# Substitutions in a minibinder against very short patch repair endonuclease

The starting design was a 74-residue minibinder with two helices, modelled against the very short patch repair endonuclease of Enterobacterales.

Target sequence: MADVHSSAIRSKNMKAIRNCDTAIEIKLAAILEDAGFQFRTQVKELPGKPDFVIDEYRKIIFTHGCFWHHHECYLFKVPMTRTEFWMNKLGKNVLRDIAINEKLRSDGWHVMVIWECAIKGRFRLPAQELSERIEEWICAGSGSVEIDTKGIHNKNV

Starting design: DEPEEIFDELFEKFEKRADAQMDLYDAEEEANASSSGSSSLEFDEELEDELMKELEKFYDEFLDEAEEYYERNR

The two are predicted to dock like this:
Amino acid sequence: MADVHSSAIRSKNMKAIRNCDTAIEIKLAAILEDAGFQFRTQVKELPGKPDFVIDEYRKIIFTHGCFWHHHECYLFKVPMTRTEFWMNKLGKNVLRDIAINEKLRSDGWHVMVIWECAIKGRFRLPAQELSERIEEWICAGSGSVEIDTKGIHNKNV
Amino acid sequence: DEPEEIFDELFEKFEKRADAQMDLYDAEEEANASSSGSSSLEFDEELEDELMKELEKFYDEFLDEAEEYYERNR
């Protein structure tokens, strides 16, 4: 059995895992723990209150609900009632997401967004693929990226 | 087809819950505007945040129900 991280790292990660609120956050925390990364969760002092921060690599990971962040995928439906309210609210969320990414990038952070559709649902990525893409990016990636049902993509363009 | 029909049905259920909650928000906002003047914008922002938290909860429940259906059927 290969030991991929120290006992001290496991101890700190268990505190961060206890702070996770959603099943998606718990799943991602387990991926980061198994890969041996030390991370923080619910980091309220950073723009956008990132779900995960891996300080050693200057990496931030957000998980985005596909409806709430207007991801153009099968999980997104335009509500039939109060449509103008919904589209205005979701549009403001998109603008806020863009501003947060720009601010974090200007502060020297590298940012990944993992879309809900990549993690759950019928078109989710295989668990091993998701884990490998996250680990590879944390160790050697840079810039702004996102993970959806088709894998990992650069957002710098 | 059938999975998309269930998703649509459950999403409609979410929409109905959300609409009912927004009706309560609208009524509370109107009552506040009628009786108060000075803090209506700050109250409206706080009230909207509470509404959005409830709507997020409703959406999560809808998606969990849809996911359970997919897990049972495929």

On binder helix 1, F7 and F11 lay along the target loop running from L75 to P79, F14 and M22 met target W86, and D19, D23 and D26 paired with target R82. Helix 2 covered target F67 and W68 and presented acidic side chains to target K89, K120 and R124.

All structures and outcomes were computed rather than measured, with each substitution's effect inferred from a predicted interface. Each step altered the template, meaning the best binder up to that point.

## 1. D19→E

My guess from the prediction was that D19→E strengthened binding. On helix 1, D19 had formed a salt bridge with target R82. The longer glutamate rested against target T81 instead, and binder E15 gained a hydrogen bond to the T81 backbone. A closer fit to this loop may have outweighed the lost bridge, since binder D23 and D26 still served R82. The variant became the template.

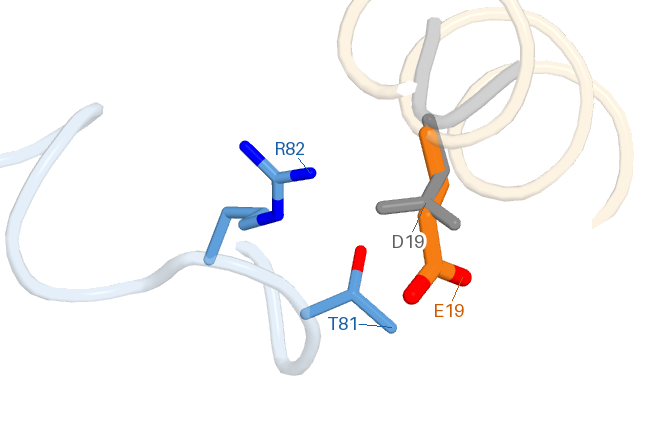
D19→E beside target T81 and R82, with the old side chain in gray, the new one in orange and target residues in blue. Here and below, any dashes link polar atoms that lie close in one sampled model; some don't hold up in repeat predictions, and the text doesn't count them.

## 2. E15→L/Y59→H/Y70→V

Should the binder carry E15→L/Y59→H/Y70→V, its affinity was expected to fall sharply. On helix 1, L15 kept target P79 and reached W86, but could not hydrogen-bond to the backbone of M80 and T81. On helix 2, H59 held target F67 but lost W68, while V70 gave up a faint contact with target G121 and R122. No single substitution could be blamed, and the template stood.

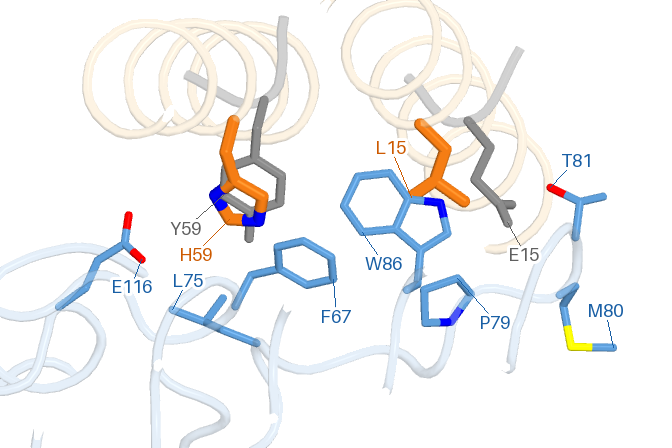
E15→L and Y59→H among target residues including F67, P79, M80, T81 and W86.

## 3. E15→L

The E15→L variant lost predicted affinity. Leucine again exchanged the hydrogen bonds to target M80 and T81 for contact with W86. Elsewhere, binder Y59 bonded to the backbone of target L75, and binder D60 came near the like-charged target E116. In this template, where E15 reached T81 as well as M80, polar anchoring seemed worth more than added hydrophobic contact. E15 was retained.

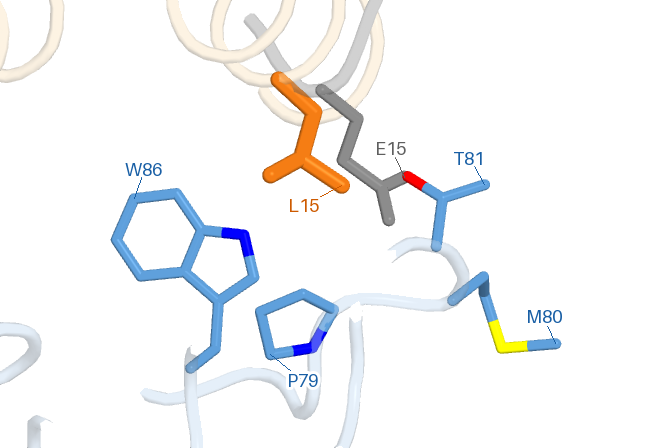
E15→L with target P79, M80, T81 and W86.

## 4. Y70→V

My reading was that Y70→V left modelled binding about unchanged. Near the end of helix 2, the tyrosine had only grazed target G121 and R122, and valine still brushed R122. The ring apparently contributed little there. The substitution was not carried forward.

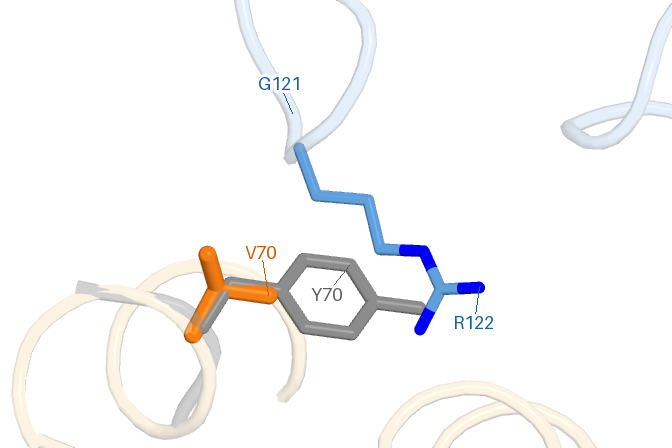
Y70→V near target G121 and R122.

## 5. E15→M/E67→S/E71→K

With E15→M/E67→S/E71→K, affinity was predicted to drop steeply. M15 kept target P79 without the backbone hydrogen bonds, while binder F11 and F14 slipped off target P79 and W86, respectively. On helix 2, E67 had leaned on target K120, bonded to the G121 backbone and paired with R124, whereas the short serine only skimmed K120 and G121. K71 also gave up a salt bridge to R124. Losing polar anchors on both helices was a plausible cause, and the template was kept.

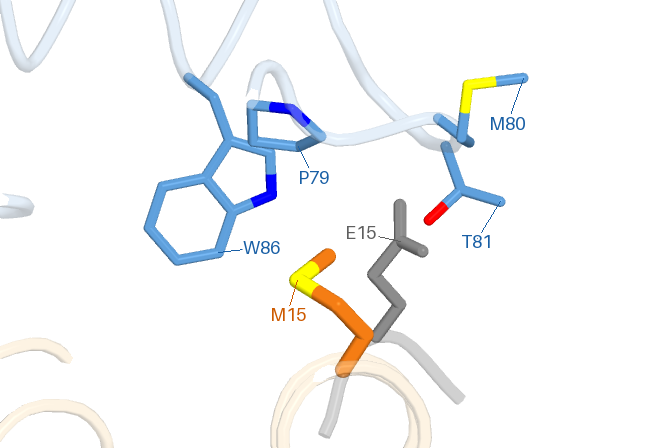
E15→M with target P79, M80, T81 and W86.

## 6. P3→H/M22→F/L63→M

The P3→H/M22→F/L63→M variant gained computed affinity. At the start of helix 1, H3 settled against target R122, which proline had scarcely reached, and binder D1 gained a salt bridge to that arginine. F22 kept methionine's partners, target R82, F85 and W86, whose flat side-chain groups may suit a rigid ring. On helix 2, M63 met target L75 in place of E116 and K120. The credit could not be divided, and all three substitutions entered the template.

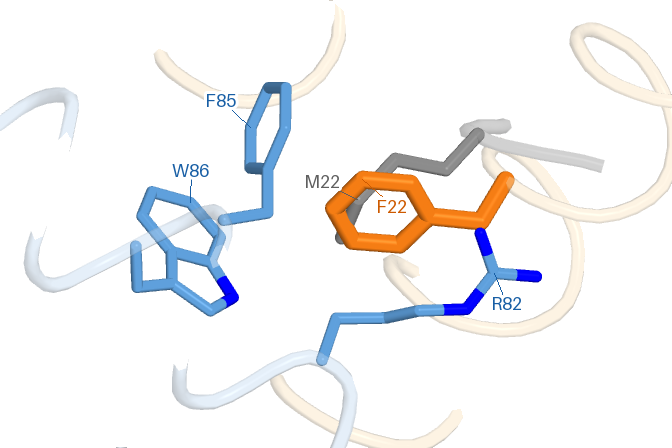
M22→F with target R82, F85 and W86.

## 7. D8→Q

I judged that D8→Q made little difference to predicted binding. The salt bridge from helix 1 to target K77 became a hydrogen bond, suggesting that a neutral polar partner could satisfy this lysine about as well as an acid. The template kept D8.

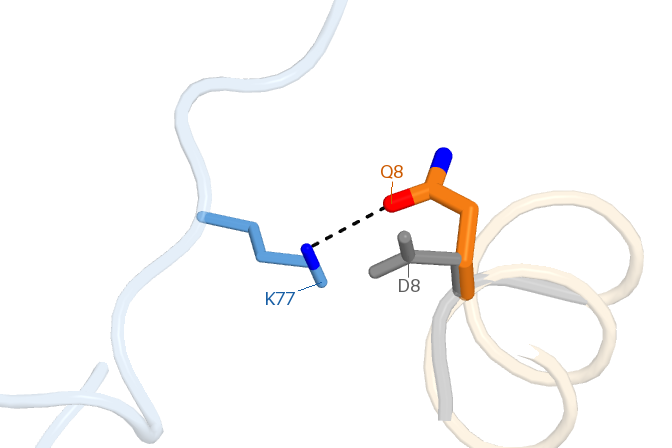
D8→Q beside target K77.

## 8. D8→R/M63→F/E67→A

Were the binder to carry D8→R/M63→F/E67→A, a large fall in affinity was expected. R8 put a positive charge where an acid had paired with target K77, and that contact vanished. A67 still touched target K120 but lost the G121 hydrogen bond and the R124 salt bridge. F63 spread across target L75, E116 and K120, and binder D64 paired with K120. The polar losses may have outweighed these additions, though the bulkier F63 could also have done harm. None was adopted.

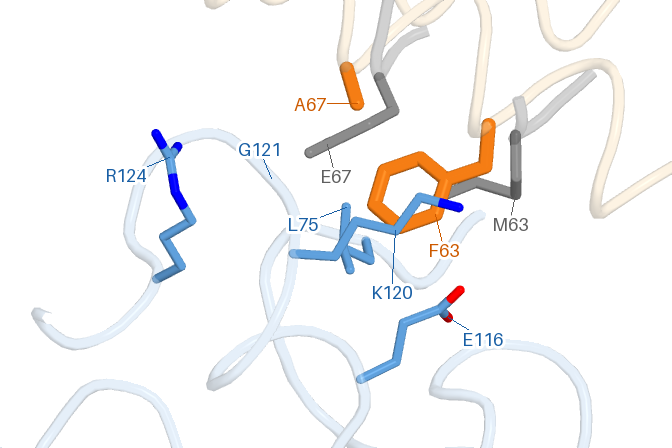
M63→F and E67→A with target L75, E116, K120, G121 and R124.

## 9. H3→N/E48→L/E67→R

The H3→N/E48→L/E67→R variant lost a great deal of predicted affinity. N3 stayed against target R122, but L48 on helix 2 had no charge to pair with target K89. R67 lost the links to target G121 and R124 and brought its positive charge close to K120, while binder Y70 came away from G121. Poorer charge matching probably contributed, although no substitution was isolated. The template did not change.

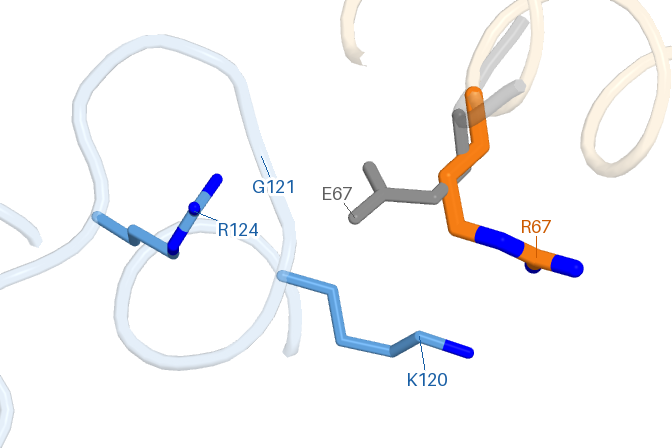
E67→R with target K120, G121 and R124.

## 10. R74→K

My guess was that R74→K left computed binding much as it was. The binder's terminal arginine had sat near the like-charged target R124, and lysine made no lasting contact. Relieving that apparent repulsion brought no clear benefit, perhaps because a chain end can move aside easily. R74 stayed.

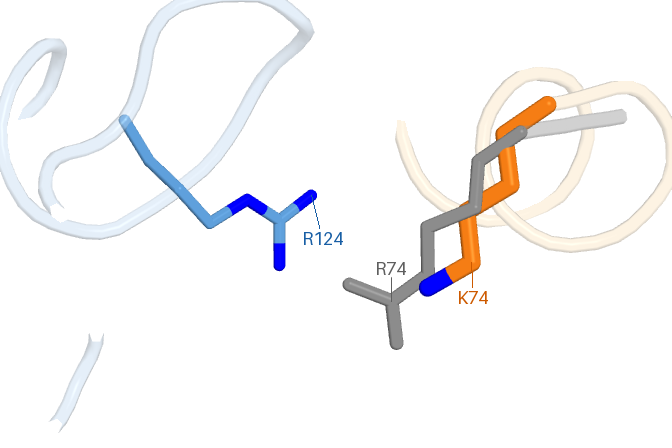
R74→K near target R124.

## 11. F22→Y

Given F22→Y, the binder's affinity was predicted to fall. Tyrosine kept target R82 and W86, reached T81 and added a hydrogen bond to W86. However, it lost target F85, and binder D23 lost its salt bridge to R82. Accommodating the hydroxyl seemed to cost more than the new bond returned. F22 remained in the template.

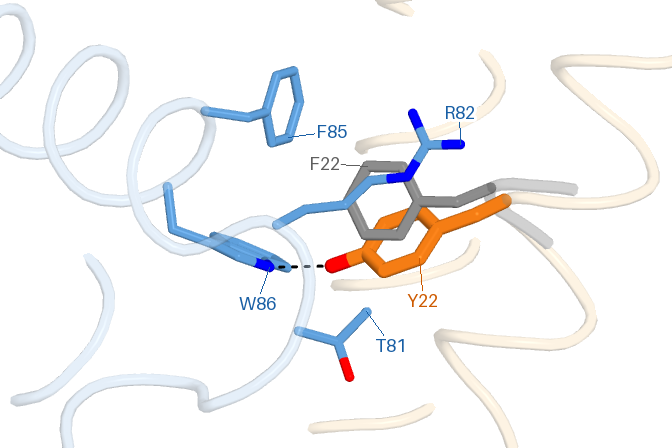
F22→Y with target T81, R82, F85 and W86.

## 12. F22→W

The F22→W variant lost modelled affinity. The larger indole lay against target R82 and F85 but no longer met W86. Together with step 11, this suggested that the site favored a side chain able to engage F85 and W86 at once, as phenylalanine and the original methionine both did. F22 was retained.

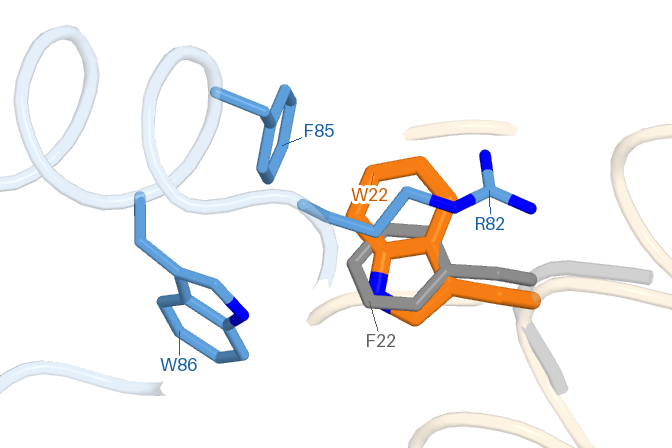
F22→W with target R82, F85 and W86.

## 13. F7→L/D8→L/F11→L

I took from the prediction that F7→L/D8→L/F11→L greatly weakened binding. On helix 1, L7 shifted from target L75 and K77 to Y74 and L75. L8 touched target K77 without a salt bridge, L11 kept K77 but lost P79, and binder M63 separated from target L75. The smaller leucines may have covered this loop less well than the rings, though their effect could not be separated from the lost charge. The variant was set aside.

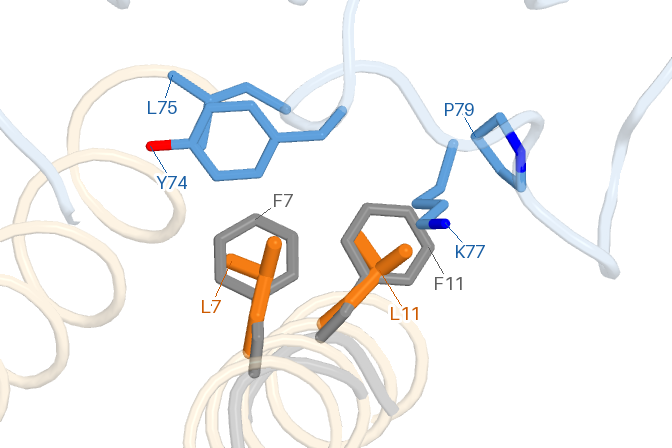
F7→L and F11→L with target Y74, L75, K77 and P79.

## 14. Y59→H/A66→Y/Y70→V

Should the binder carry Y59→H/A66→Y/Y70→V, its affinity was expected to rise. All three lay on helix 2. H59 held both target F67 and W68, unlike in step 2. Y66 extended lightly to target Y74, L75, G121 and R122, where alanine had made no lasting contact. V70 kept target G121 but left R122, and binder E67 lost its salt bridge to target R124.

The contacts did not clearly explain the gain. The new tyrosine may have filled space beside the smaller valine, but it was never tried alone. All three substitutions joined the template.

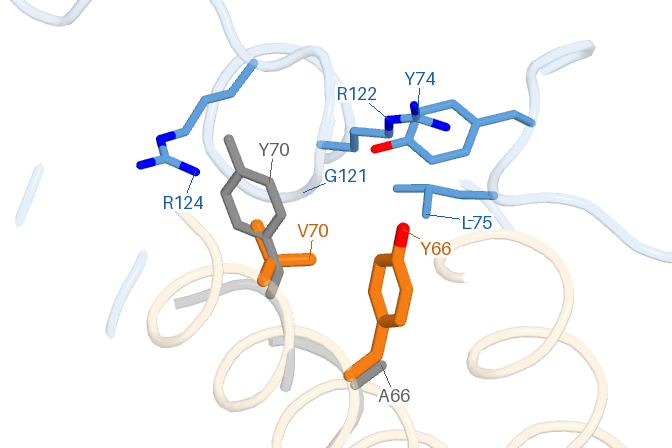
Y70→V and A66→Y with target Y74, L75, G121, R122 and R124.

## 15. E65→A

The E65→A variant roughly kept its predicted affinity. Neither side chain at this helix 2 position engaged the target, which probably explained why removing the charge mattered little. The template kept E65.

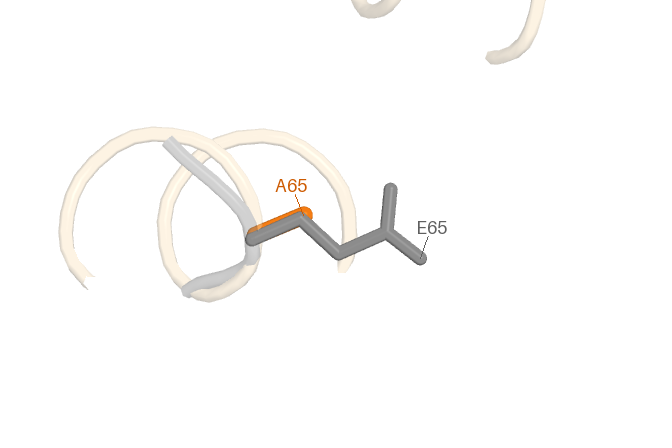
E65→A, with no target residue near enough to be drawn.

## 16. E15→L/S40→D/E45→D

My reading was that E15→L/S40→D/E45→D left modelled binding about level. Binder positions 40, in the connecting loop, and 45, on helix 2, stayed clear of the target. L15 kept target P79 and lost the hydrogen bond to the M80 backbone. In this template E15 no longer bonded to target T81, so leucine may have had less to forfeit than in step 3. The substitutions were not adopted.

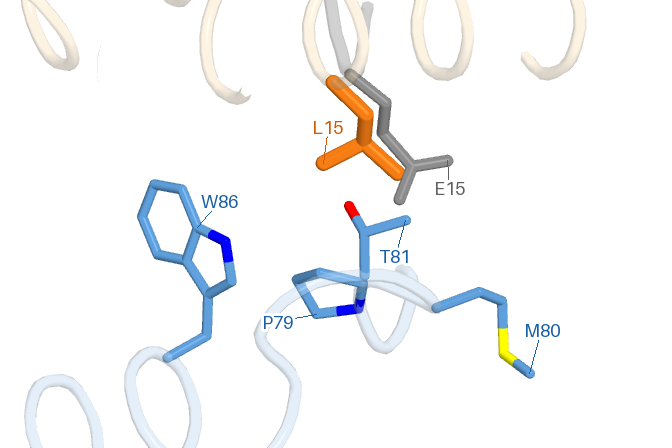
E15→L beside target P79, M80, T81 and W86.

## 17. E9→K/K13→E/E15→L

With E9→K/K13→E/E15→L, affinity was predicted to hold about steady. The two charge reversals on helix 1 lay outside the interface, and L15 again rested on target P79 without bonding to M80. This supported the idea that the M80 bond was dispensable in this template, although the accompanying substitutions could have masked a cost. The template stood.

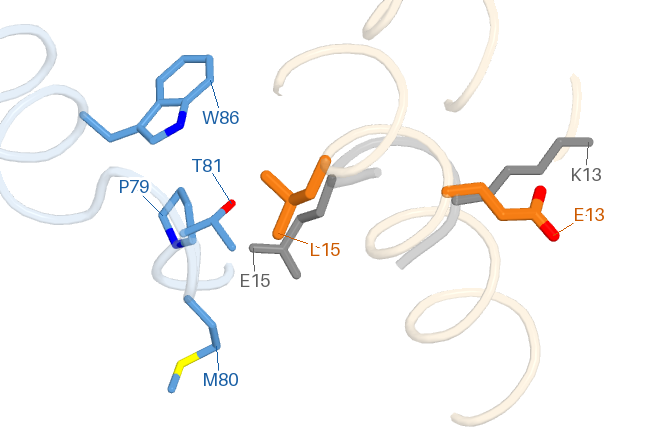
E15→L and K13→E with target P79, M80, T81 and W86.

## The final design

The best design was the template from step 14, carrying P3→H/D19→E/M22→F/Y59→H/L63→M/A66→Y/Y70→V. It was predicted to bind far better than the starting design, and its interface was modelled with confidence.

Final sequence: DEHEEIFDELFEKFEKRAEAQFDLYDAEEEANASSSGSSSLEFDEELEDELMKELEKFHDEFMDEYEEYVERNR

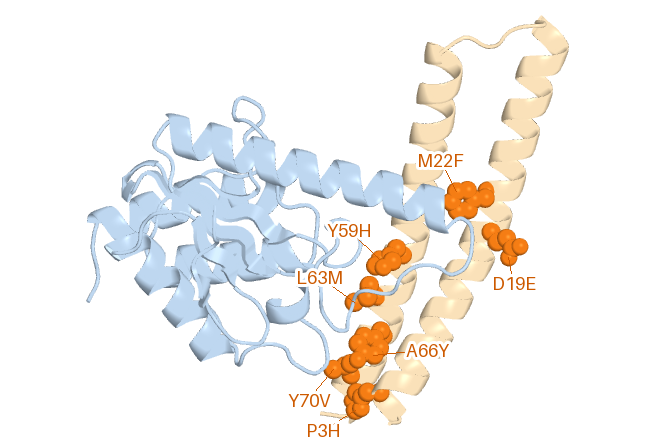
The final complex, with the target in pale blue, the binder in pale orange and side chains that differ from the start as orange spheres.

## What the target wants from a binder

The predictions favored a hydrophobic center with acidic and polar edges. On helix 1, that meant phenylalanines at 7 and 11 along target L75, K77 and P79, at 14 against W86, and at 22 spanning F85 and W86. On helix 2, M52, L55 and M63 supplied hydrophobic contact, and either tyrosine or histidine at 59 could cover target F67 and W68. Binder H3, Y66 and V70 were favored only as parts of combinations. E19 helped alone, although its contact with target T81 did not persist in the final model.

The target's basic residues were matched by binder D1 at R122, D26 at R82, E48 at K89, and aspartate or glutamine at position 8 for K77. Glutamate at 67 looked worth keeping, since every variant replacing it fared far worse, though always alongside other substitutions. Its hydrogen bond to the target G121 backbone may have mattered more than its bridge to R124, which the final design lacked. Glutamate was also the safer choice at 15, where tolerance of leucine depended on the surrounding sequence.

The predictions argued against tyrosine or tryptophan at 22, against leucines at 7, 8 and 11 together, and against combinations that turned acids facing the target's lysines and arginines into basic or nonpolar residues.